Antibody variants against a bacterial anti-sigma factor antagonist

The target is a bacterial anti-sigma factor antagonist: MGISCKRNDEKKTATIQVEGQFDFSLHQAFRDAYRDLTLPGTHVRLDLSKTSYMDSSALGMILLLKEHTDKLGGKITLVSPSEAVNKILTIANFHKLLPVEN

The starting antibody Fv, with its heavy and light chains each numbered sequentially, is: VH: EVQLVQSGAEVKKPGESLKISCKGSGYTSTFYGSGWVRQMPGKGLEWMGYIFDYTDATRYSEKFKVQVTISADKSISTAYLQWSSLKASDTAMYYCARAVYTEDVLNVYYVWGQGTLVTVSS VL: DIVMTQTPLSLSVTPGQPASISCRSSQSRLQSNGGPLLHWYLQKPGQSPQLLIYEASNRFSGVPDRFSGSGSGTDFTLKISRVEAEDVGVYYCMQHPLFLYTFGQGTKVEIK

Every structure and binding outcome here is a prediction from modeled complexes, not a measurement.

Candidate 1. Heavy T28V/Y54F/Y101D is combined with light L37V. In the starting design, our first baseline, heavy Y101 in CDR-H3 rests on target G60 and L63, and light L37 meets target D55. Heavy Y54 grazes target L97, while heavy T28 has no lasting contact. The combination likely disfavors complex formation strongly. No reliable pose emerges, but putting a charge against a nonpolar patch is one plausible cost.

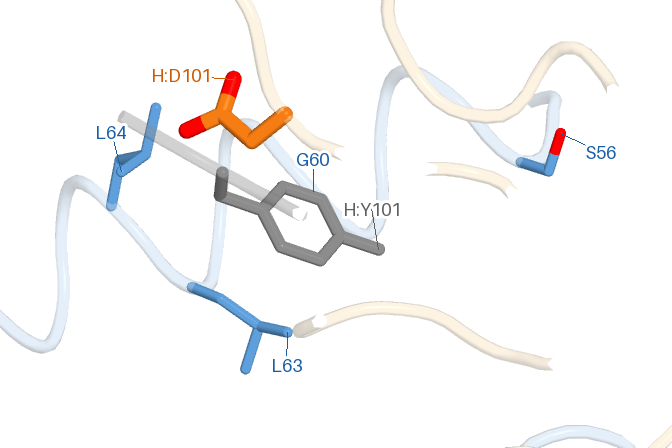
Heavy Y101D near target S56, G60, L63 and L64, with the old side chain gray, the new one orange and target residues blue. Here and below, any dashes link polar atoms that lie close in one sampled model; only those that persist from model to model count as bonds in the text.

Candidate 2. Heavy T55N joins light F99L. Heavy T55 in CDR-H2 hydrogen-bonds to target A92 and N93 and touches K96 and L97; light F99 in CDR-L3 covers target S56, L59 and I91. What the pair produces is weaker predicted binding. The pose is too uncertain to interpret, and either mutation could be responsible.

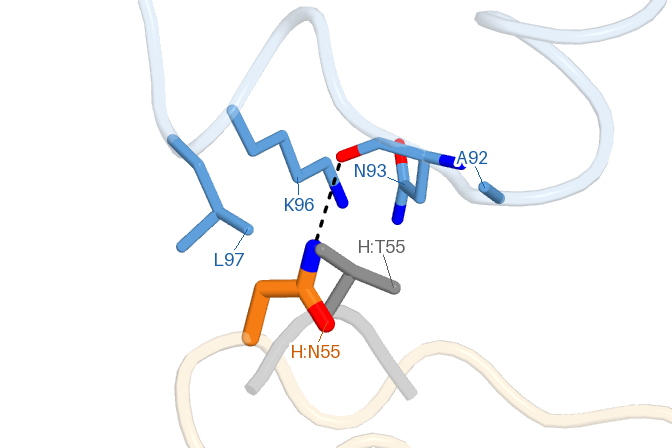
Heavy T55N beside target A92, N93, K96 and L97.

Candidate 3. Heavy F31H/V108N changes a CDR-H1 ring lying against target L63, K66 and L97, plus a CDR-H3 residue without stable contacts. Modeled binding holds roughly steady versus the baseline, which is retained. Neither new residue engages, but the binder shifts, bringing heavy Y32, Y54 and Y101 onto target G60, L63 and F24, respectively. These contacts may compensate.

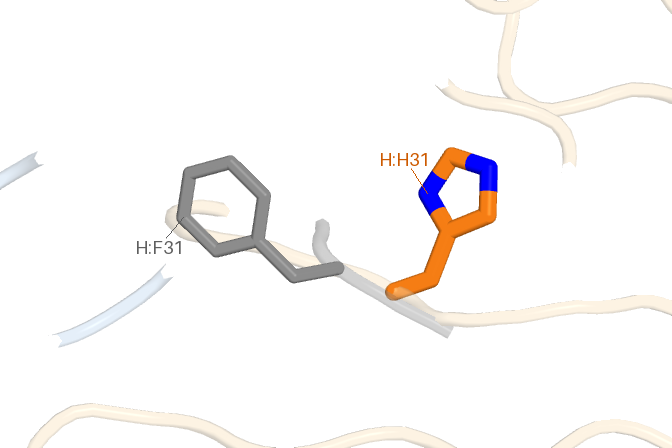
Heavy F31H, with the old binder superimposed on the new pose.

Candidate 4. Heavy F52W enlarges a CDR-H2 ring that touches target L63, A92, F94 and L97. The prediction is a probable wash, so phenylalanine stays. Tryptophan keeps target A92 and F94 and trades L63 and L97 for L59, apparently an even exchange of hydrophobic surface.

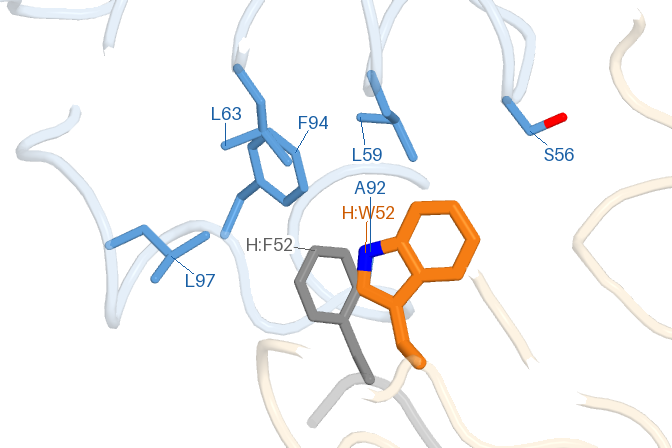
Heavy F52W among target L59, L63, A92, F94 and L97.

Candidate 5. Heavy F31M/F52Q/L106R accompanies light G34S. Both phenylalanines touch target L63 and L97, heavy L106 meets target H27, and the light G34 backbone hydrogen-bonds to target Q21. This variant is predicted to bind less favorably than the baseline. In a shifted pose, heavy M31 reaches target L63 and E67, heavy Q52 and R106 disengage, and light S34 only brushes target D23 and S25. Lost packing and the lost hydrogen bond may both contribute.

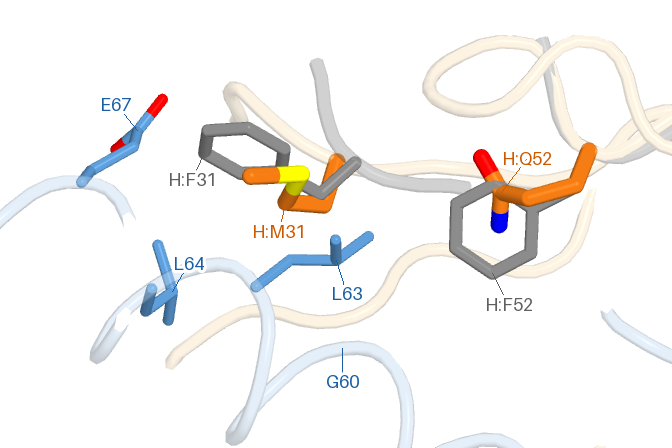
Heavy F31M/F52Q near target G60, L63, L64 and E67, with the old binder superimposed on the new pose.

Candidate 6. Light G34S alone alters the CDR-L1 glycine whose backbone bonds to target Q21. The computed call is weakened binding relative to the baseline. No dependable pose explains it, though glycine may permit a loop shape that serine resists. This mutation could account for some of candidate 5's decline.

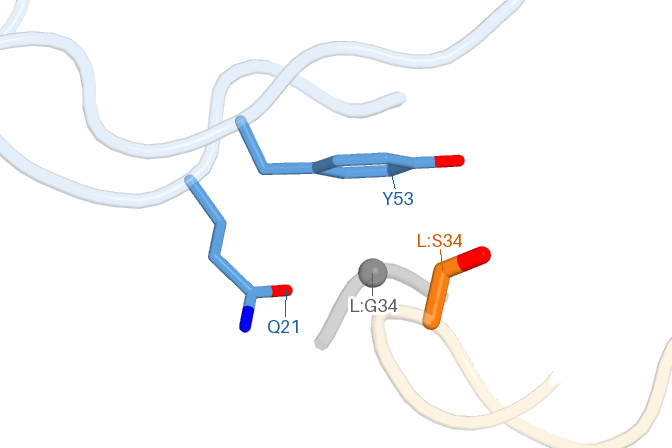
Light G34S near target Q21 and Y53.

Candidate 7. Heavy F31Y/F52L/T55V/N107G replaces both rings on target L63, the threonine bonded to target A92 and N93, and an asparagine without steady contacts. The set likely leaves complex formation about unaffected and is not kept. Heavy Y31 hydrogen-bonds to target K66, heavy L52 disengages, and heavy V55 retains only target L97. A shifted pose adds backbone hydrogen bonds from light CDR-L3 to target S56, so gains may cancel losses.

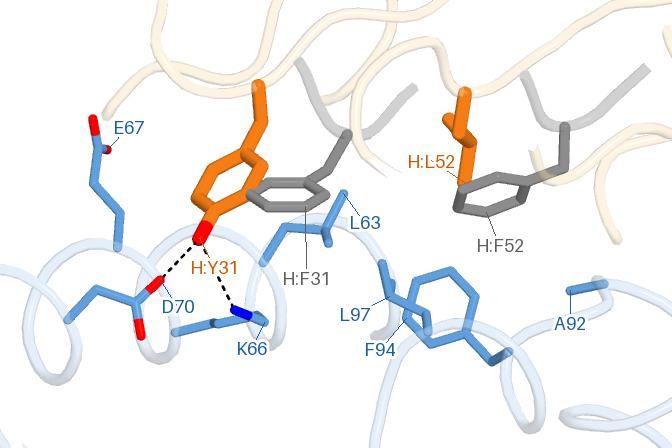
Heavy F31Y/F52L with target L63, K66, E67, A92, F94 and L97.

Candidate 8. Heavy T55R is paired with light N33Q. The threonine bonds to target A92 and N93, and the asparagine's backbone to target Q21. What results is weaker predicted binding. Light Q33 preserves its bond, but heavy R55 keeps only target L97 as the pose moves. Arginine may be too long to reproduce threonine's close fit.

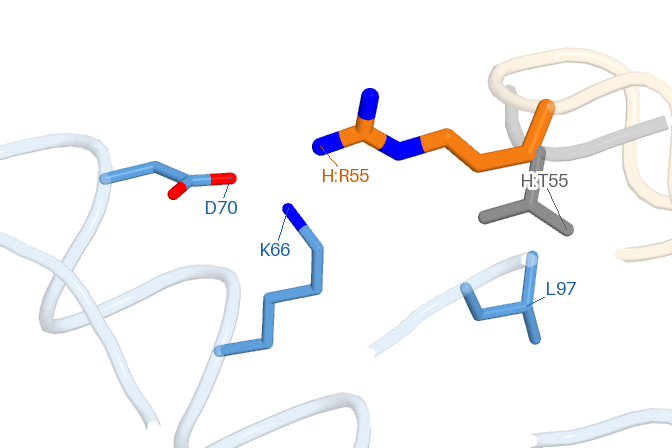
Heavy T55R near target K66, D70 and L97, with the old binder superimposed on the new pose.

Candidate 9. Heavy F31Y adds a hydroxyl to the ring contacting target L63, K66 and L97. Predicted binding improves, and this becomes the baseline. Tyrosine keeps target L63 and L97, reaches E67 and hydrogen-bonds to K66. It probably suits this boundary between nonpolar and charged surface because it offers something to each.

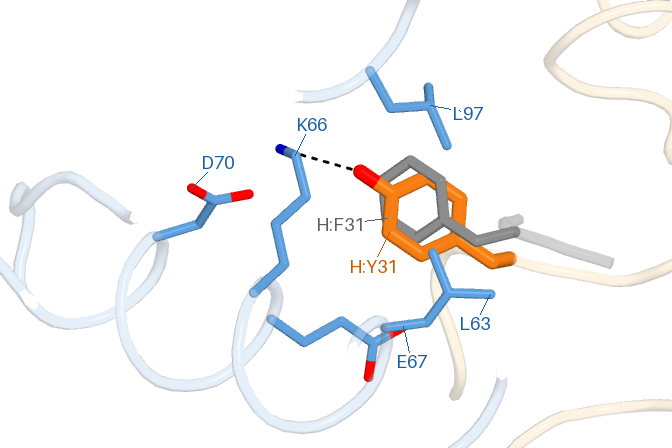
Heavy F31Y beside target L63, K66, E67, D70 and L97.

Candidate 10. Heavy S29M/T55H/Y101W comes with light L37I. Heavy S29 bonds to target E67 and heavy T55 to target A92 and N93; heavy Y101 covers target G60 and L63, and light L37 meets target D55. The forecast is a large impairment. The replacements preserve much of that packing, but heavy positions 29 and 30 lose their hydrogen bonds to target E67, and heavy Y31 and F52 each lose some packing. The bulkier residues may be displacing their neighbors.

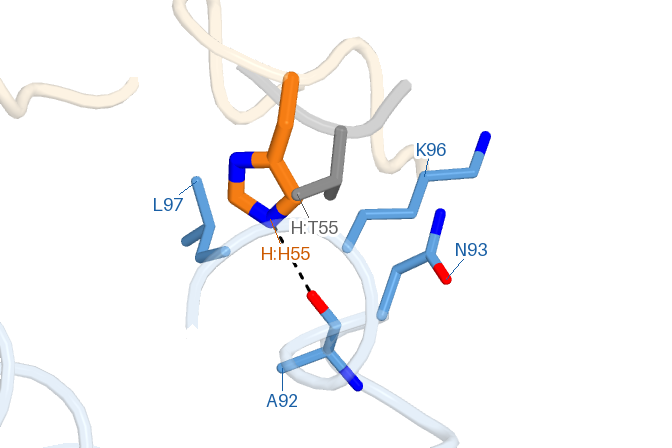
Heavy T55H beside target A92, N93, K96 and L97.

Candidate 11. Heavy S34I/T102G joins light P36S/H96S. Light H96 hydrogen-bonds to target S56, heavy T102 skims target L64, and the others make no stable contact. The modeled variant binds far less favorably than the baseline. Light S96 loses the bond, heavy T30 loses its backbone bond to target E67, and heavy Y31 and F52 leave target L97. Such scattered effects suggest altered loop shapes, with no single mutation identifiable as the cause.

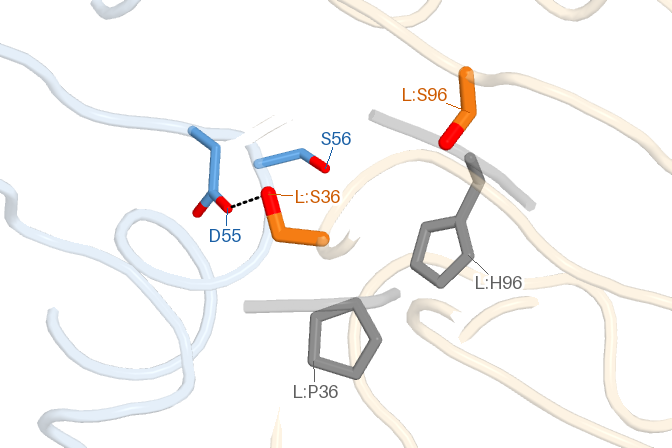
Light H96S/P36S with target D55 and S56.

Candidate 12. Heavy A99L/V105L/N107S in CDR-H3 accompanies light A56V in CDR-L2. Of these, only heavy N107 engages the target in the current baseline, hydrogen-bonding to S56. The computed call is improved binding, and all four mutations are carried forward. Heavy S107 bonds to target S57 instead, and heavy L106 gains target G60, while the other new residues make no steady contact. CDR-H3 may sit better, but the credit belongs to the group.

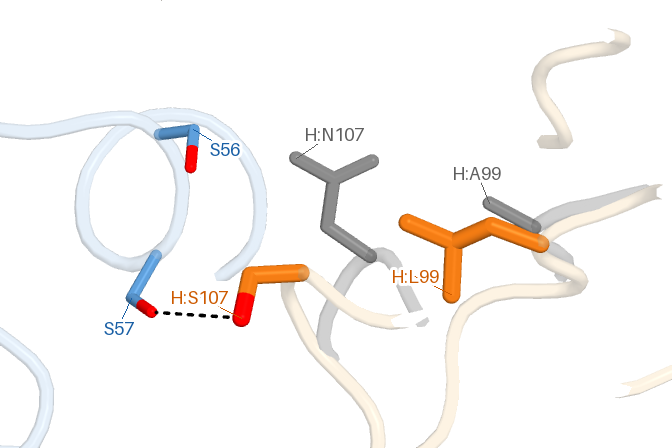
Heavy N107S/A99L with target S56 and S57.

Candidate 13. Heavy D53P in CDR-H2 and light P36S in CDR-L1 replace residues with no lasting target contact. The pair likely favors complex formation and enters the baseline. Neither new residue engages, although heavy L106 gains target H27. The contacts explain little; an indirect effect on loop shape is possible. Light P36S also appears in candidate 11, showing how little a group's result says about each member.

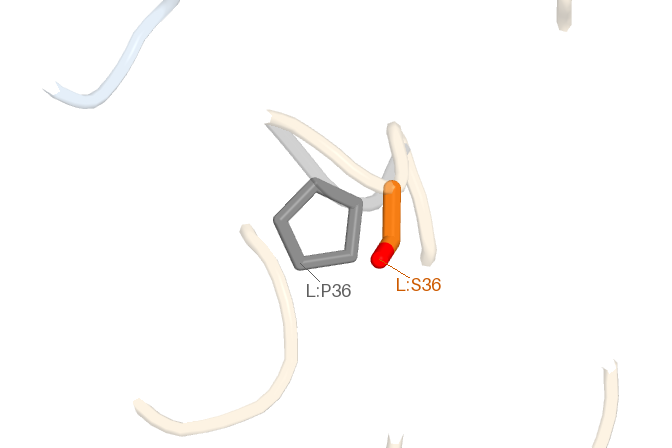
Close-up of light P36S.

Candidate 14. Heavy Y31V is combined with light S32I. The tyrosine lies on target L63 and bonds to K66, while the serine grazes target Y53. What the pair produces is much weaker predicted binding. Heavy V31 touches target G60, L63 and L64 but loses the K66 bond, and light I32 makes no stable contact. Heavy T30 also loses its packing against target E67, suggesting a poorer hold on this charged edge.

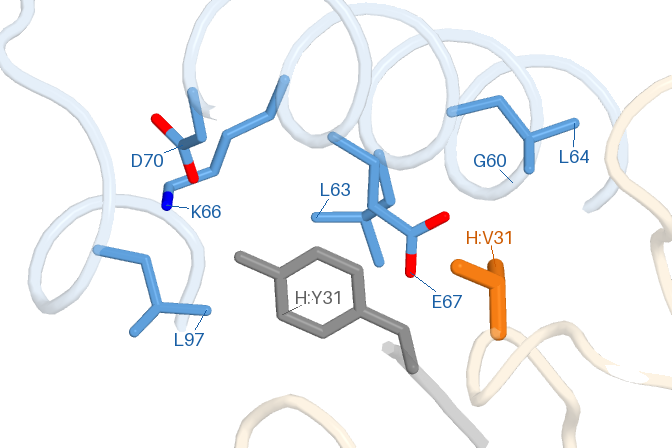
Heavy Y31V among target G60, L63, L64, K66 and E67.

Candidate 15. Heavy L106Y changes a CDR-H3 leucine now nestled among target F24, H27, S57, G60, M61 and L64. Modeled binding deteriorates sharply versus the baseline. Tyrosine touches only target R31, the pose shifts, and hydrogen bonds from heavy T30 and Y31 to target E67 and K66 are lost. The pocket probably cannot accommodate the longer, rigid side chain.

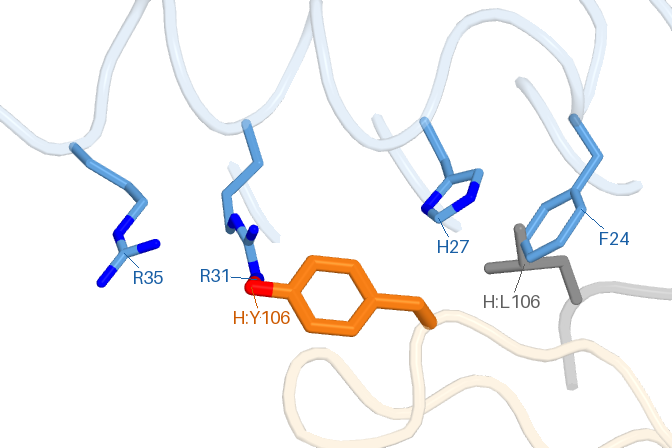
Heavy L106Y near target F24, H27, R31 and R35, with the old binder superimposed on the new pose.

Candidate 16. Heavy F52V accompanies light E55Y/N58I/H96T. Heavy F52 contacts target L63 and L97, and light E55 touches target F24 and bonds to S57. Light N58 and H96 brush target F24 and S56, respectively. The prediction is a severe impairment. Light Y55 and I58 both lie against target F24, but the S57 bond disappears, heavy V52 disengages, and heavy T30 loses target E67. Extra hydrophobic contact apparently cannot repay these losses.

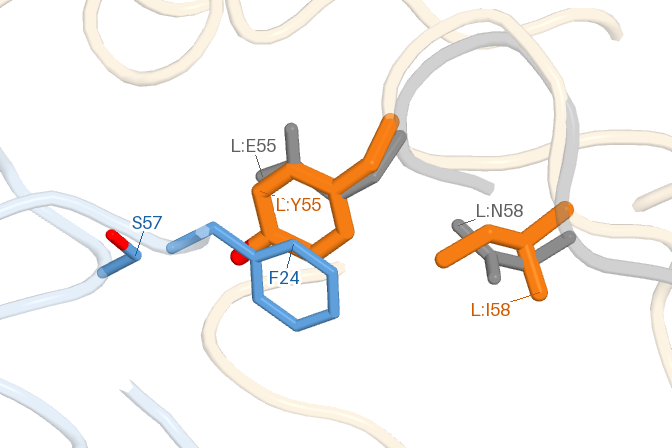
Light E55Y/N58I beside target F24 and S57.

Candidate 17. Light Y54F removes the hydroxyl from a framework ring resting on target F24. The variant is expected to bind about as favorably as the baseline, so tyrosine stays. Phenylalanine keeps the contact, and heavy E103 gains a backbone hydrogen bond to target H27. The ring seems to matter more here than the hydroxyl.

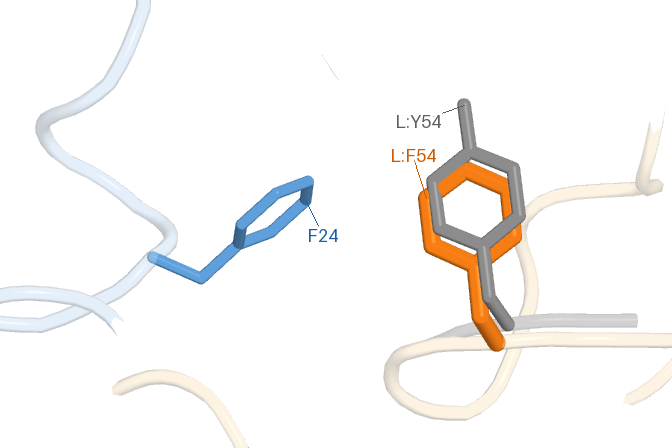
Light Y54F against target F24.

The best design overall is candidate 13, carrying heavy F31Y/D53P/A99L/V105L/N107S and light P36S/A56V. It is predicted to bind far better than the start, and its sequence is: VH: EVQLVQSGAEVKKPGESLKISCKGSGYTSTYYGSGWVRQMPGKGLEWMGYIFPYTDATRYSEKFKVQVTISADKSISTAYLQWSSLKASDTAMYYCARLVYTEDLLSVYYVWGQGTLVTVSS VL: DIVMTQTPLSLSVTPGQPASISCRSSQSRLQSNGGSLLHWYLQKPGQSPQLLIYEVSNRFSGVPDRFSGSGSGTDFTLKISRVEAEDVGVYYCMQHPLFLYTFGQGTKVEIK

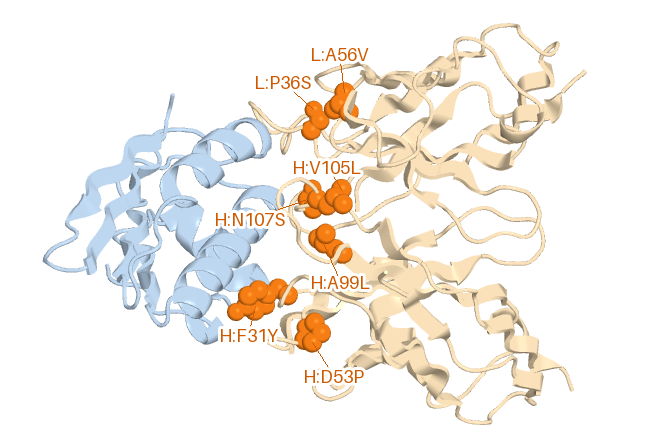
The final complex, with the target pale blue, the binder pale orange and side chains that differ from the start as orange spheres.

The predictions favor hydrophobic packing on the target's helices, bordered by hydrogen bonds. The clearest preferences are tyrosine at heavy 31, spanning target L63 and K66; leucine at heavy 106, in the pocket around target F24, G60 and M61; and glycine at light 34. Heavy 52 and light 54 each tolerate a different aromatic ring.

Evidence from combined mutations is less direct. It favors keeping aromatics at heavy 101 and light 99, threonine at heavy 55 beside target A92, and the hydrogen bonds to target S57 from heavy S107 and light E55. The final model also joins heavy T30 to target E67, a contact repeatedly eroded in the poorest candidates, and heavy E103 to target R31 through a salt bridge that no mutation tests.

The models disfavor tyrosine at heavy 106 and serine at light 34, and, less certainly, valine at heavy 31, a negative charge at heavy 101 and bulky residues at heavy 55. Positions without direct contacts also deserve attention, since changing only those can improve predicted binding.